Client: How does an antibody grip a surface crowded with charges of both signs? My target, a DUF3850 domain-containing protein, offers a helix and nearby loops and strands where acidic and basic side chains surround a little hydrophobic surface.

The target sequence is: MREVKKKILPKYFEAVIHDKKKFEIRKDEDNLQKGDVLILKEWDGEKYTGRETSRRIEYVLRNVPEYGLMSGYVIAGW

My starting Fv is: VH: QVQLQQSGPRLVRPSQTLSLTCAISGDSISNRLSSWSWIRQSPSRGLEWLGRTFLLEEWENDYAVSVKSRITVNPDTSRNQFTLQLNSVTPEDTALYYCARIDYSLGSSSNAFDYWGQGTLVTVSS VL: QSALTQPASVSGSPGQSITISCTGTSSDIGSFDRVSWYQQHPDKAPKVLLYEVSKRASGVSSRFSGSKSGNTASLTISGLQAEDQADYHCSSYAKGELWVFGGGTKLTVL

The predicted pose of the binder on its target:
Amino acid sequence: MREVKKKILPKYFEAVIHDKKKFEIRKDEDNLQKGDVLILKEWDGEKYTGRETSRRIEYVLRNVPEYGLMSGYVIAGW
Amino acid sequence: QVQLQQSGPRLVRPSQTLSLTCAISGDSISNRLSSWSWIRQSPSRGLEWLGRTFLLEEWENDYAVSVKSRITVNPDTSRNQFTLQLNSVTPEDTALYYCARIDYSLGSSSNAFDYWGQGTLVTVSS
Amino acid sequence: QSALTQPASVSGSPGQSITISCTGTSSDIGSFDRVSWYQQHPDKAPKVLLYEVSKRASGVSSRFSGSKSGNTASLTISGLQAEDQADYHCSSYAKGELWVFGGGTKLTVL
Repeated sequence: MREVKKKILPKYFEAVIHDKKKFEIRKDEDNLQKGDVLILKEWDGEKYTGRETSRRIEYVLRNVPEYGLMSGYVIAGW
Repeated sequence: QVQLQQSGPRLVRPSQTLSLTCAISGDSISNRLSSWSWIRQSPSRGLEWLGRTFLLEEWENDYAVSVKSRITVNPDTSRNQFTLQLNSVTPEDTALYYCARIDYSLGSSSNAFDYWGQGTLVTVSS
Repeated sequence: QSALTQPASVSGSPGQSITISCTGTSSDIGSFDRVSWYQQHPDKAPKVLLYEVSKRASGVSSRFSGSKSGNTASLTISGLQAEDQADYHCSSYAKGELWVFGGGTKLTVL
């Protein structure tokens, strides 16, 4: 199990902490896998705000451009 | 300091609607990093979370499965308070009712109720 | 969804350490670190002691500590004092449910 840090805008950070947004769409630069822990660090467009939260990935959807997911991107759900 | 002050009737007849109010001081009901819950307690069932309200792009609710068909939790932003309505009550709804807050403002994944109201014992009886 | 299981009562003498267990499933305790503990004196509202398994709330004595192993969370009270006599409740933010509570444990200090 590894930790992967990602920036997240305040709007989406709020939805994650209330457990309403249960996924992230990311360019697959980190080869995200089930069991990885995403550390979502709030970023306001200029700096980190100091807020963060974590989610353990339960499923990763990749290689489905026929469903509109751009090649090289993944959806990581928790 | 955050304080939650409860009010509402203490006796409700079967089949009627139980209504309670929780007034907030020291925080805003519209704080996007807080959520506002109702919890009840009885000797037979212990503590039982009922539901919450919170603000994202619009006001949202989550309700416990056991009461989902009968419960409404509403914010009142002008009075900085929120309400519980529980429809079609029976004597099994007799309990000590609490309102409570969760606050996420320090960036932690806290899922604990840090401030509670004083409690309102509601009796459902003929 | 599922009730968390706590012992109905525990007891200890002043100065001893006691442990209260809280057992659930992988979907309510095991998969996440979302366990909280509350102390409740008679006729009072619950007061949060611990959150996220082991983090102490503001103003809570270091005599209170928490841990989790598998599907069981534990609250340990060291240096037991008379004022620790109270009911203790665990809770978790369960997968598929929002919050679930244990049945509560009455601690008696003899």

Consultant: It has to match those charges while making up for the water it strips from them. All structures and binding outcomes here are computed, with nothing measured by experiment. Numbering is sequential along each chain, and binder residues are marked VH or VL.

Client: True or false: tyrosine in place of VH Leu33, with alanine in place of VH Tyr104, changes binding very little.

Consultant: False; predicted binding improves, and this variant becomes the baseline. In CDR-H1, the leucine rested against target Arg51. The larger tyrosine also reaches target Phe13, Glu14, Ile17 and Glu42, hydrogen-bonding to Glu42. In CDR-H3, alanine gives up packing against target Ile17 and His18 and only grazes Ile17. A ring with a polar tip plausibly suits the mixed patch at VH 33, though this pair cannot separate the swaps.

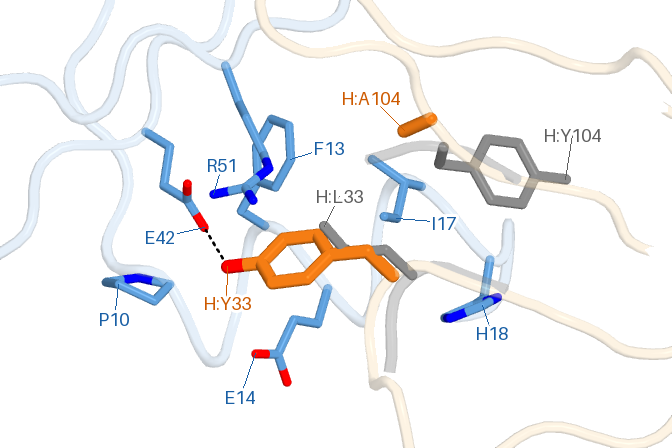
Tyrosine in place of VH Leu33 and alanine in place of VH Tyr104 near target Phe13, Glu14, Ile17, His18, Glu42 and Arg51, with old side chains gray, new ones orange and target residues blue. Each close-up shows one of several predicted models, with close polar atoms joined by dashes; a bond that most other predictions lack is treated as absent in the text.

Client: Describe the change in affinity from phenylalanine in place of VH Arg32 and lysine in place of VH Glu60.

Consultant: Predicted affinity falls sharply, so the baseline stands. The arginine formed a salt bridge with target Glu14 and a backbone hydrogen bond to His18, while the glutamate brushed target Lys20. The variant has no reliable pose, so lost charge pairing and repulsion between lysines are only inferences.

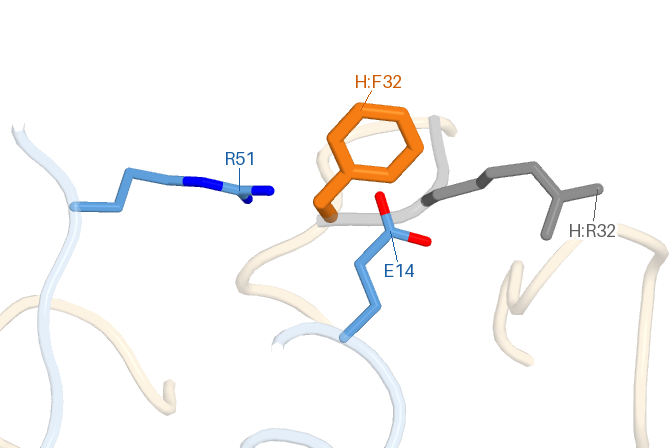
Phenylalanine in place of VH Arg32, with target Glu14 and Arg51.

Client: Which direction does affinity move with leucine back in place of VH Tyr33?

Consultant: Downward, in the prediction, so tyrosine stays. Leucine lies against target Phe13, Ile17 and Arg51 but loses Glu14 and Glu42, hydrogen bond included. This isolates the position and suggests that the patch rewards tyrosine's reach and hydroxyl over hydrophobic contact alone.

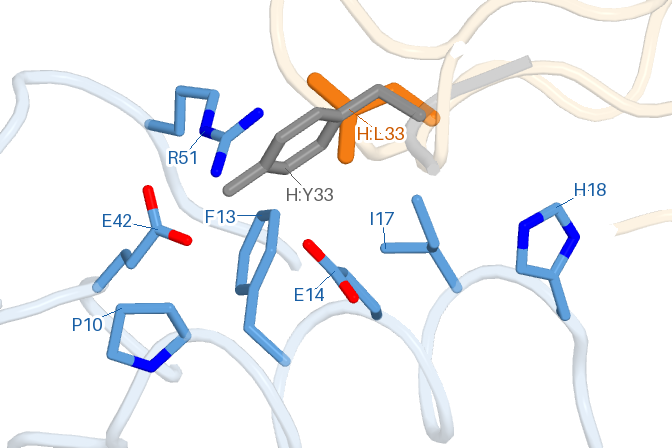
Leucine in place of VH Tyr33, with target Phe13, Glu14, Ile17, Glu42 and Arg51.

Client: Do tyrosine in place of VH Arg52, aspartate in place of VH Leu56, histidine in place of VH Ser108 and glutamine in place of VL Lys95 make a better binder?

Consultant: No, a far worse one is predicted, with no dependable pose. In the baseline, the arginine hydrogen-bonds to the backbone of target His18, the leucine covers target Glu14, Ala15, His18 and Lys20, and the lysine pairs with target Glu58. The serine hardly meets the target. Aspartate beside Glu14 could add repulsion, but no single swap can be blamed.

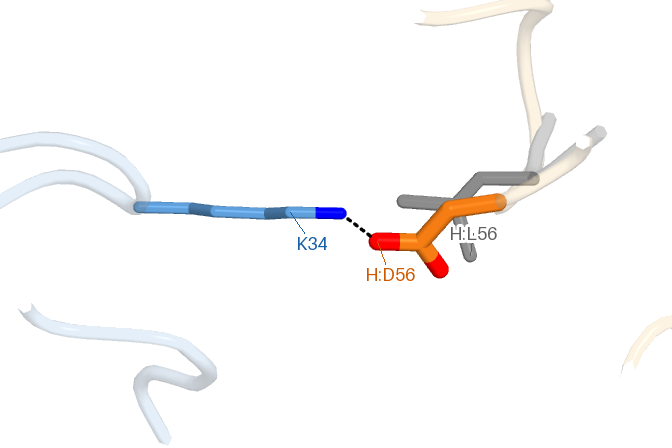
Aspartate in place of VH Leu56, with target Lys34 and the old binder overlaid on the new pose.

Client: What happens to binding with threonine in place of VH Arg52 and asparagine in place of VH Ser108?

Consultant: It is predicted to get much weaker, and the baseline is unchanged. Threonine is probably too short to reproduce arginine's bond to the target His18 backbone, whereas the serine only skimmed target Glu52. Still, both positions change, and the complex is too uncertain to tell their effects apart.

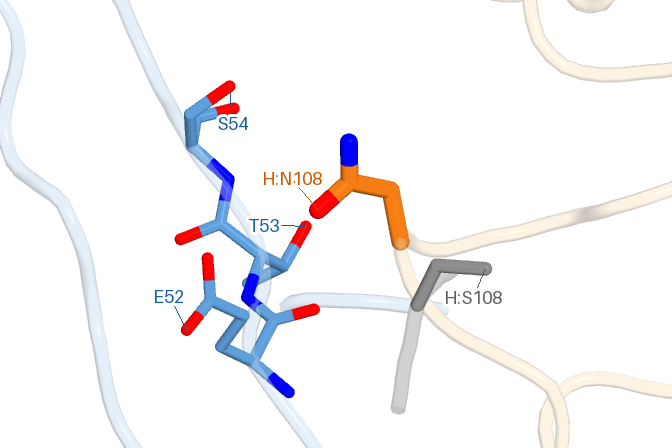
Asparagine in place of VH Ser108, with target Glu52, Thr53 and Ser54.

Client: True or false: binding changes little with threonine in place of VH Ser35, aspartate in place of VH Arg52, methionine in place of VH Glu57 and valine in place of VL Tyr93.

Consultant: False; computed binding deteriorates severely, and no credible pose emerges. The swaps remove the arginine that bonds to target His18, the glutamate paired with target Lys11 and the tyrosine bonded to target Asp19, along with a serine at the edge of His18. The new acid may also sit uncomfortably near Asp19.

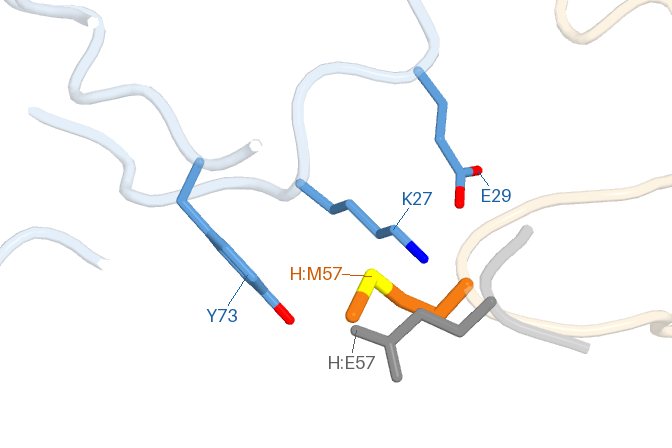
Methionine in place of VH Glu57, with target Lys27, Glu29 and Tyr73 and the old binder overlaid on the new pose.

Client: Describe the effect of arginine in place of VH Ser35, proline in place of VH Asn61, asparagine in place of VL Arg34 and glutamine in place of VL Tyr93.

Consultant: Predicted affinity falls steeply, so none is kept. Removing VL Arg34 might ease repulsion from target Arg55, but any benefit is swamped. The new arginine may crowd target His18, glutamine replaces the ring against target Asp19, and proline could distort CDR-H2 from a position with no steady target contact. Without a trustworthy pose, these remain guesses.

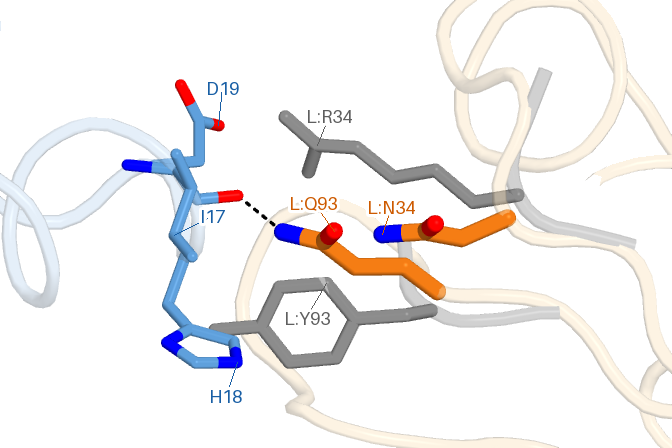
Glutamine in place of VL Tyr93 and asparagine in place of VL Arg34, with target Ile17, His18 and Asp19 and the old binder overlaid on the new pose.

Client: Which way does affinity move with tyrosine in place of VL Ser31?

Consultant: Upward, as modelled, giving a new baseline. This CDR-L1 serine only grazed target Arg56, while tyrosine settles against target Glu58, probably covering strand surface that serine cannot reach. Elsewhere, VL Arg34 gains a salt bridge to target Asp19, and VL Tyr93 loses its hydrogen bond to that residue.

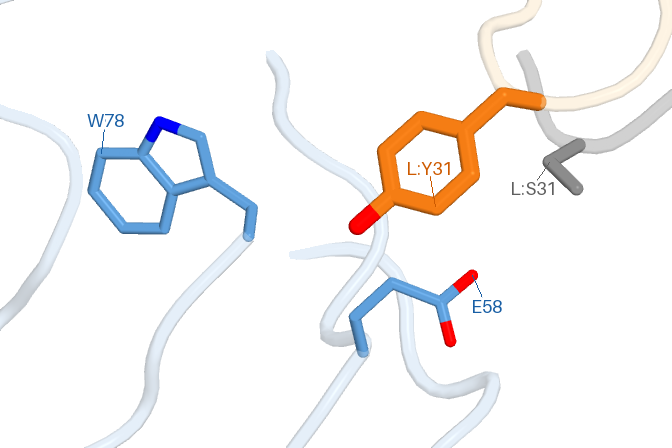
Tyrosine in place of VL Ser31, with target Glu58 and Trp78 and the old binder overlaid on the new pose.

Client: Does phenylalanine in place of VL Tyr93 make this a better binder?

Consultant: No, it is predicted to be about the same, and the baseline keeps tyrosine. Either ring in this CDR-L3 position rests against target Asp19. The hydroxyl has already lost its hydrogen bond there, which may be why it is dispensable.

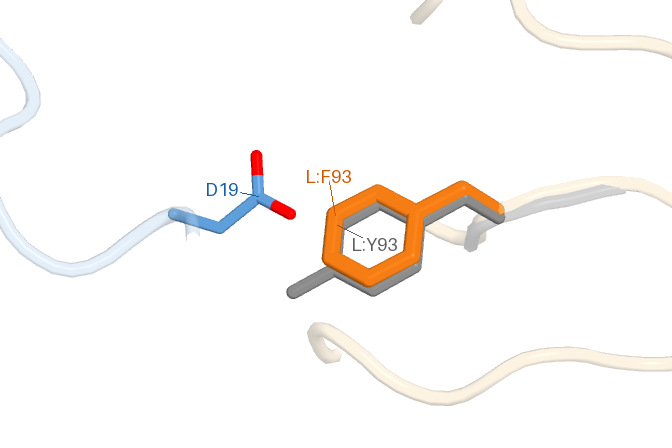
Phenylalanine in place of VL Tyr93, with target Asp19.

Client: What happens if we go with phenylalanine in place of VH Arg32 on its own?

Consultant: Predicted binding gets much weaker, so arginine stays. This swap alone is enough to leave the Fv without a convincing pose. Arginine both lies along target Glu14 and pairs with its charge, besides making the backbone hydrogen bond to His18. A neutral, rigid ring presumably cannot anchor the helix that way.

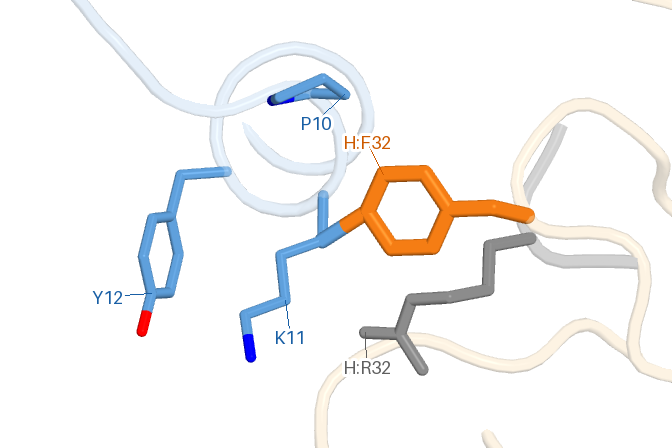
Phenylalanine in place of VH Arg32, with target Pro10, Lys11 and Tyr12 and the old binder overlaid on the new pose.

Client: True or false: little changes with alanine in place of VH Ser34, tyrosine in place of VH Ala104, serine in place of VL Phe32 and phenylalanine in place of VL Tyr93.

Consultant: False; predicted binding improves greatly, and all four enter the baseline. Their own contacts explain little: VH 34 still skims target His18, VH 104 still meets target Ile17, VL 93 still meets target Asp19, and VL Ser32 just reaches target Arg56.

More happens around them. Salt bridges form from VH Glu60 to target Lys20 and from VL Lys95 to target Glu58, VL Gly30 gains a backbone hydrogen bond to target Arg56, and VH Arg52 no longer sits close to the like charge of Lys20. VH Tyr33 loses target Ile17, and VL Glu97 loses its salt bridge to target Lys22. The loops may be seating better overall, but no one swap earns the credit.

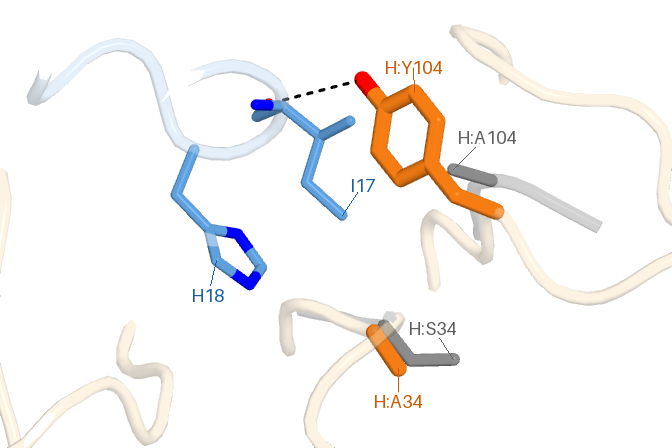
Tyrosine in place of VH Ala104 and alanine in place of VH Ser34, with target Ile17 and His18.

Client: Describe the change in affinity from arginine in place of VH Phe54.

Consultant: Predicted affinity falls a long way, so phenylalanine stays. Its ring, in CDR-H2, lay against target His18 and Lys20. Arginine adds hydrogen bonds to His18 but brings positive charge beside Lys20. VH Arg52 also loses its bond to the His18 backbone, and VH Leu56 shifts from target Glu14 and Ala15 toward His18. The new bonds apparently cannot repay the repulsion and disturbed neighbours.

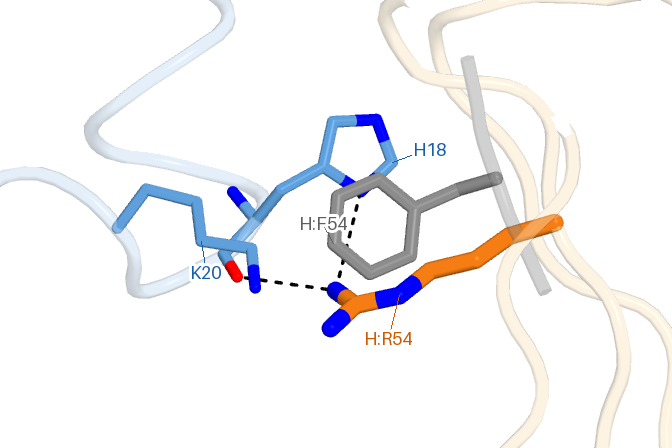
Arginine in place of VH Phe54, with target His18 and Lys20.

Client: Where does affinity go with tyrosine in place of VH Arg32, serine in place of VH Ala34, asparagine in place of VH Leu106 and lysine in place of VL Phe93?

Consultant: Far downward, by prediction, with no well-defined complex. Losing arginine's salt bridge to target Glu14 is a likely cause, given the earlier single swap. However, the variant also removes the leucine against target Gly50 and Arg51 and the ring against target Asp19, and alters a residue bordering target His18.

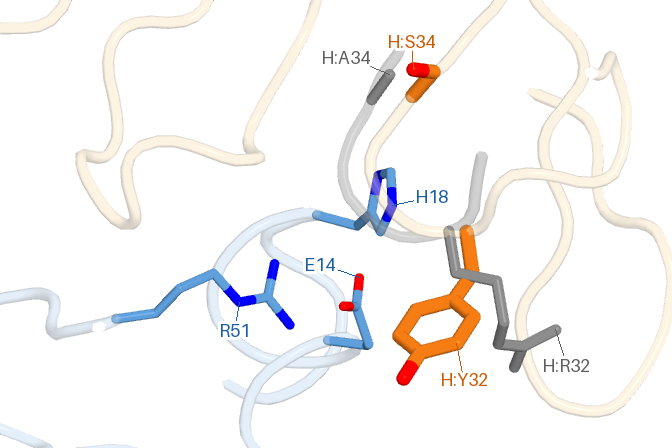
Tyrosine in place of VH Arg32 and serine in place of VH Ala34, with target Glu14, His18 and Arg51.

Client: Does glutamine in place of VH Phe54 make a better binder?

Consultant: No, a much worse one is expected, and it cannot be placed reliably on the target. Glutamine is neutral, so repulsion cannot explain every loss at this position. Giving up the ring's fit against target His18 and Lys20 may be costly when nothing compensates.

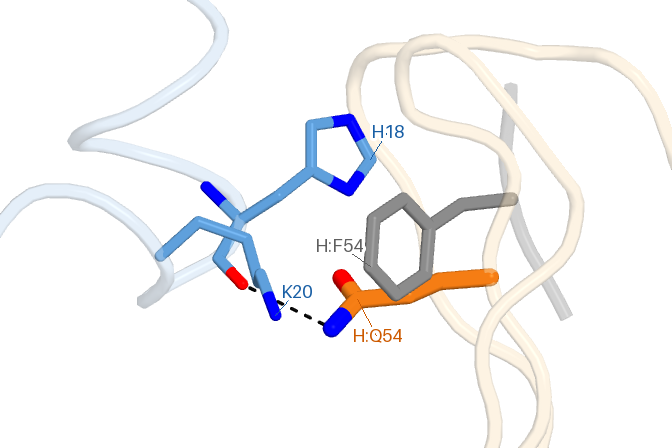
Glutamine in place of VH Phe54, with target His18 and Lys20.

Client: What happens with asparagine in place of VH Phe54 and asparagine in place of VH Ser105?

Consultant: Nothing much; predicted binding is roughly unchanged, and the baseline stands. VH Asn54 keeps contact with target His18 but loses Lys20, which VH Glu60 now leans against. VH Asn105 hydrogen-bonds to target Arg51, which serine only brushed, while VL Tyr31 loses a backbone hydrogen bond to target Arg56. Gains may offset losses, or asparagine may simply fit where glutamine does not.

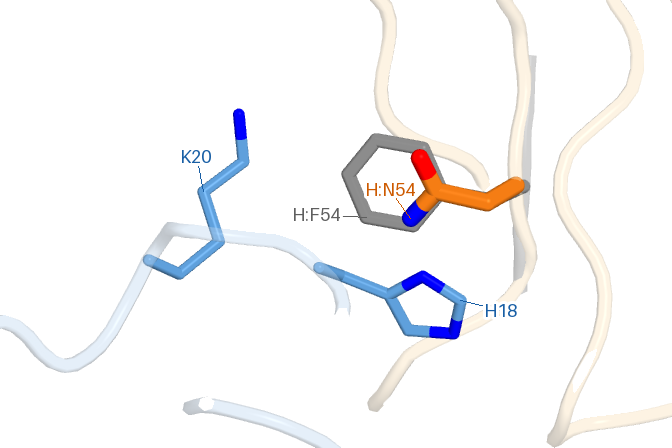
Asparagine in place of VH Phe54, with target His18 and Lys20.

Client: True or false: arginine in place of VH Ser35 and asparagine in place of VL Lys95 change binding very little.

Consultant: False; modelled binding deteriorates badly, leaving the pose unresolved. Asparagine cannot reproduce lysine's salt bridge with target Glu58, and arginine may be too bulky where serine just reaches target His18. Either or both could be responsible.

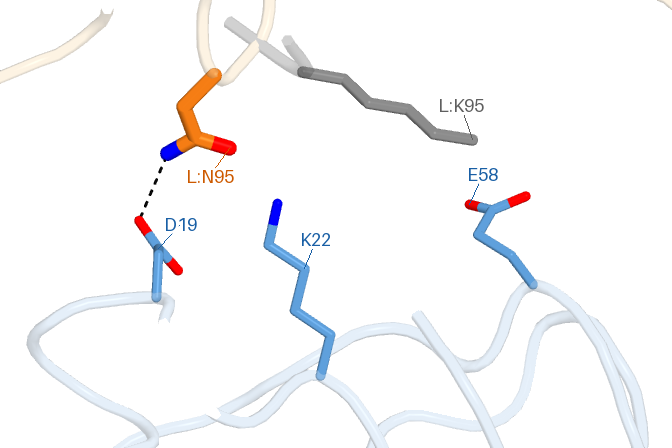
Asparagine in place of VL Lys95, with target Asp19, Lys22 and Glu58.

Client: Describe the effect of proline in place of VH Ser35, serine in place of VH Glu57, leucine in place of VL Arg56 and tyrosine in place of VL Phe93.

Consultant: Predicted affinity falls, and the baseline holds. Proline makes fuller contact with target His18, but serine loses the salt bridge to target Lys11, and VH Tyr33 loses its packing against target Glu42. VL 56 has no steady contact either way, and VL 93 stays against target Asp19. The lost interactions plausibly outweigh the gain.

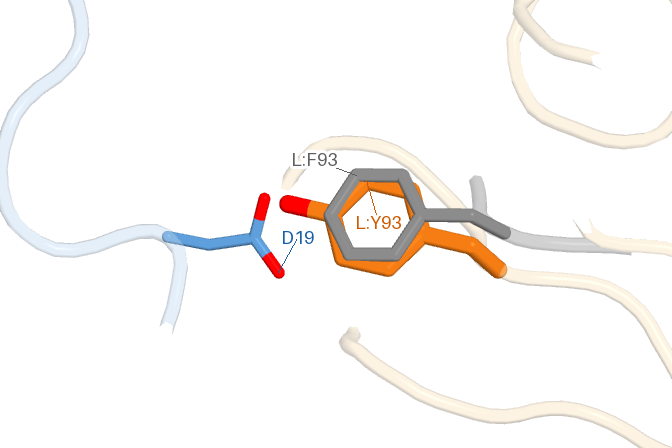
Tyrosine in place of VL Phe93, with target Asp19.

Client: Which design comes out best overall?

Consultant: The one carrying VH Tyr33 and Ala34 with VL Tyr31, Ser32 and Phe93, and with the original VH Tyr104 restored. It is predicted to bind far better than the start, with a confidently modelled interface.

Its sequence is: VH: QVQLQQSGPRLVRPSQTLSLTCAISGDSISNRYASWSWIRQSPSRGLEWLGRTFLLEEWENDYAVSVKSRITVNPDTSRNQFTLQLNSVTPEDTALYYCARIDYSLGSSSNAFDYWGQGTLVTVSS VL: QSALTQPASVSGSPGQSITISCTGTSSDIGYSDRVSWYQQHPDKAPKVLLYEVSKRASGVSSRFSGSKSGNTASLTISGLQAEDQADYHCSSFAKGELWVFGGGTKLTVL

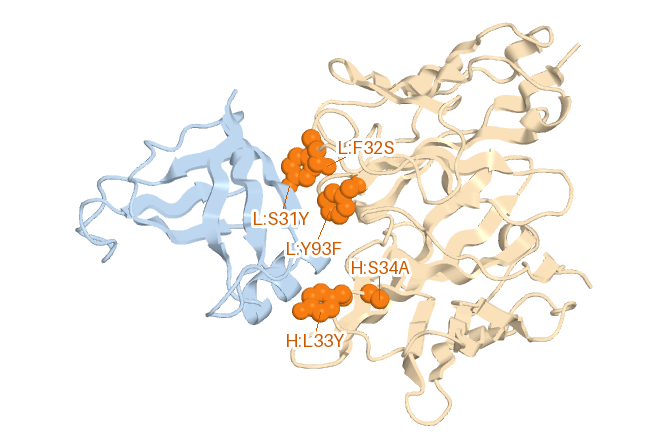
The whole final complex, with the target pale blue, the binder pale orange and side chains that differ from the start as orange spheres.

Client: So what does this target want from a binder?

Consultant: The predictions favor matched charges around well-seated rings. Single swaps give the clearest support to VH Arg32 against target Glu14, VH Tyr33 reaching target Glu42, VH Phe54 over target His18 and Lys20, and VL Tyr31 against target Glu58. At VL 93, either phenylalanine or tyrosine serves.

Contacts and grouped swaps suggest, less firmly, keeping VH Arg52 for target His18 and Asp19, acids at VH 57, 60 and 62 for target Lys11 and Lys20, and VL Lys95 for target Glu58. VH Leu56, Tyr104 and Leu106 supply further packing.

The predictions disfavor an aromatic at VH 32, leucine at VH 33, and arginine or glutamine at VH 54, although asparagine there is tolerated alongside VH Asn105. Arginine at VH 35 is suspect, but appears only with other swaps. Overall, they favor added contact that leaves the charge pairing around the target's helix intact.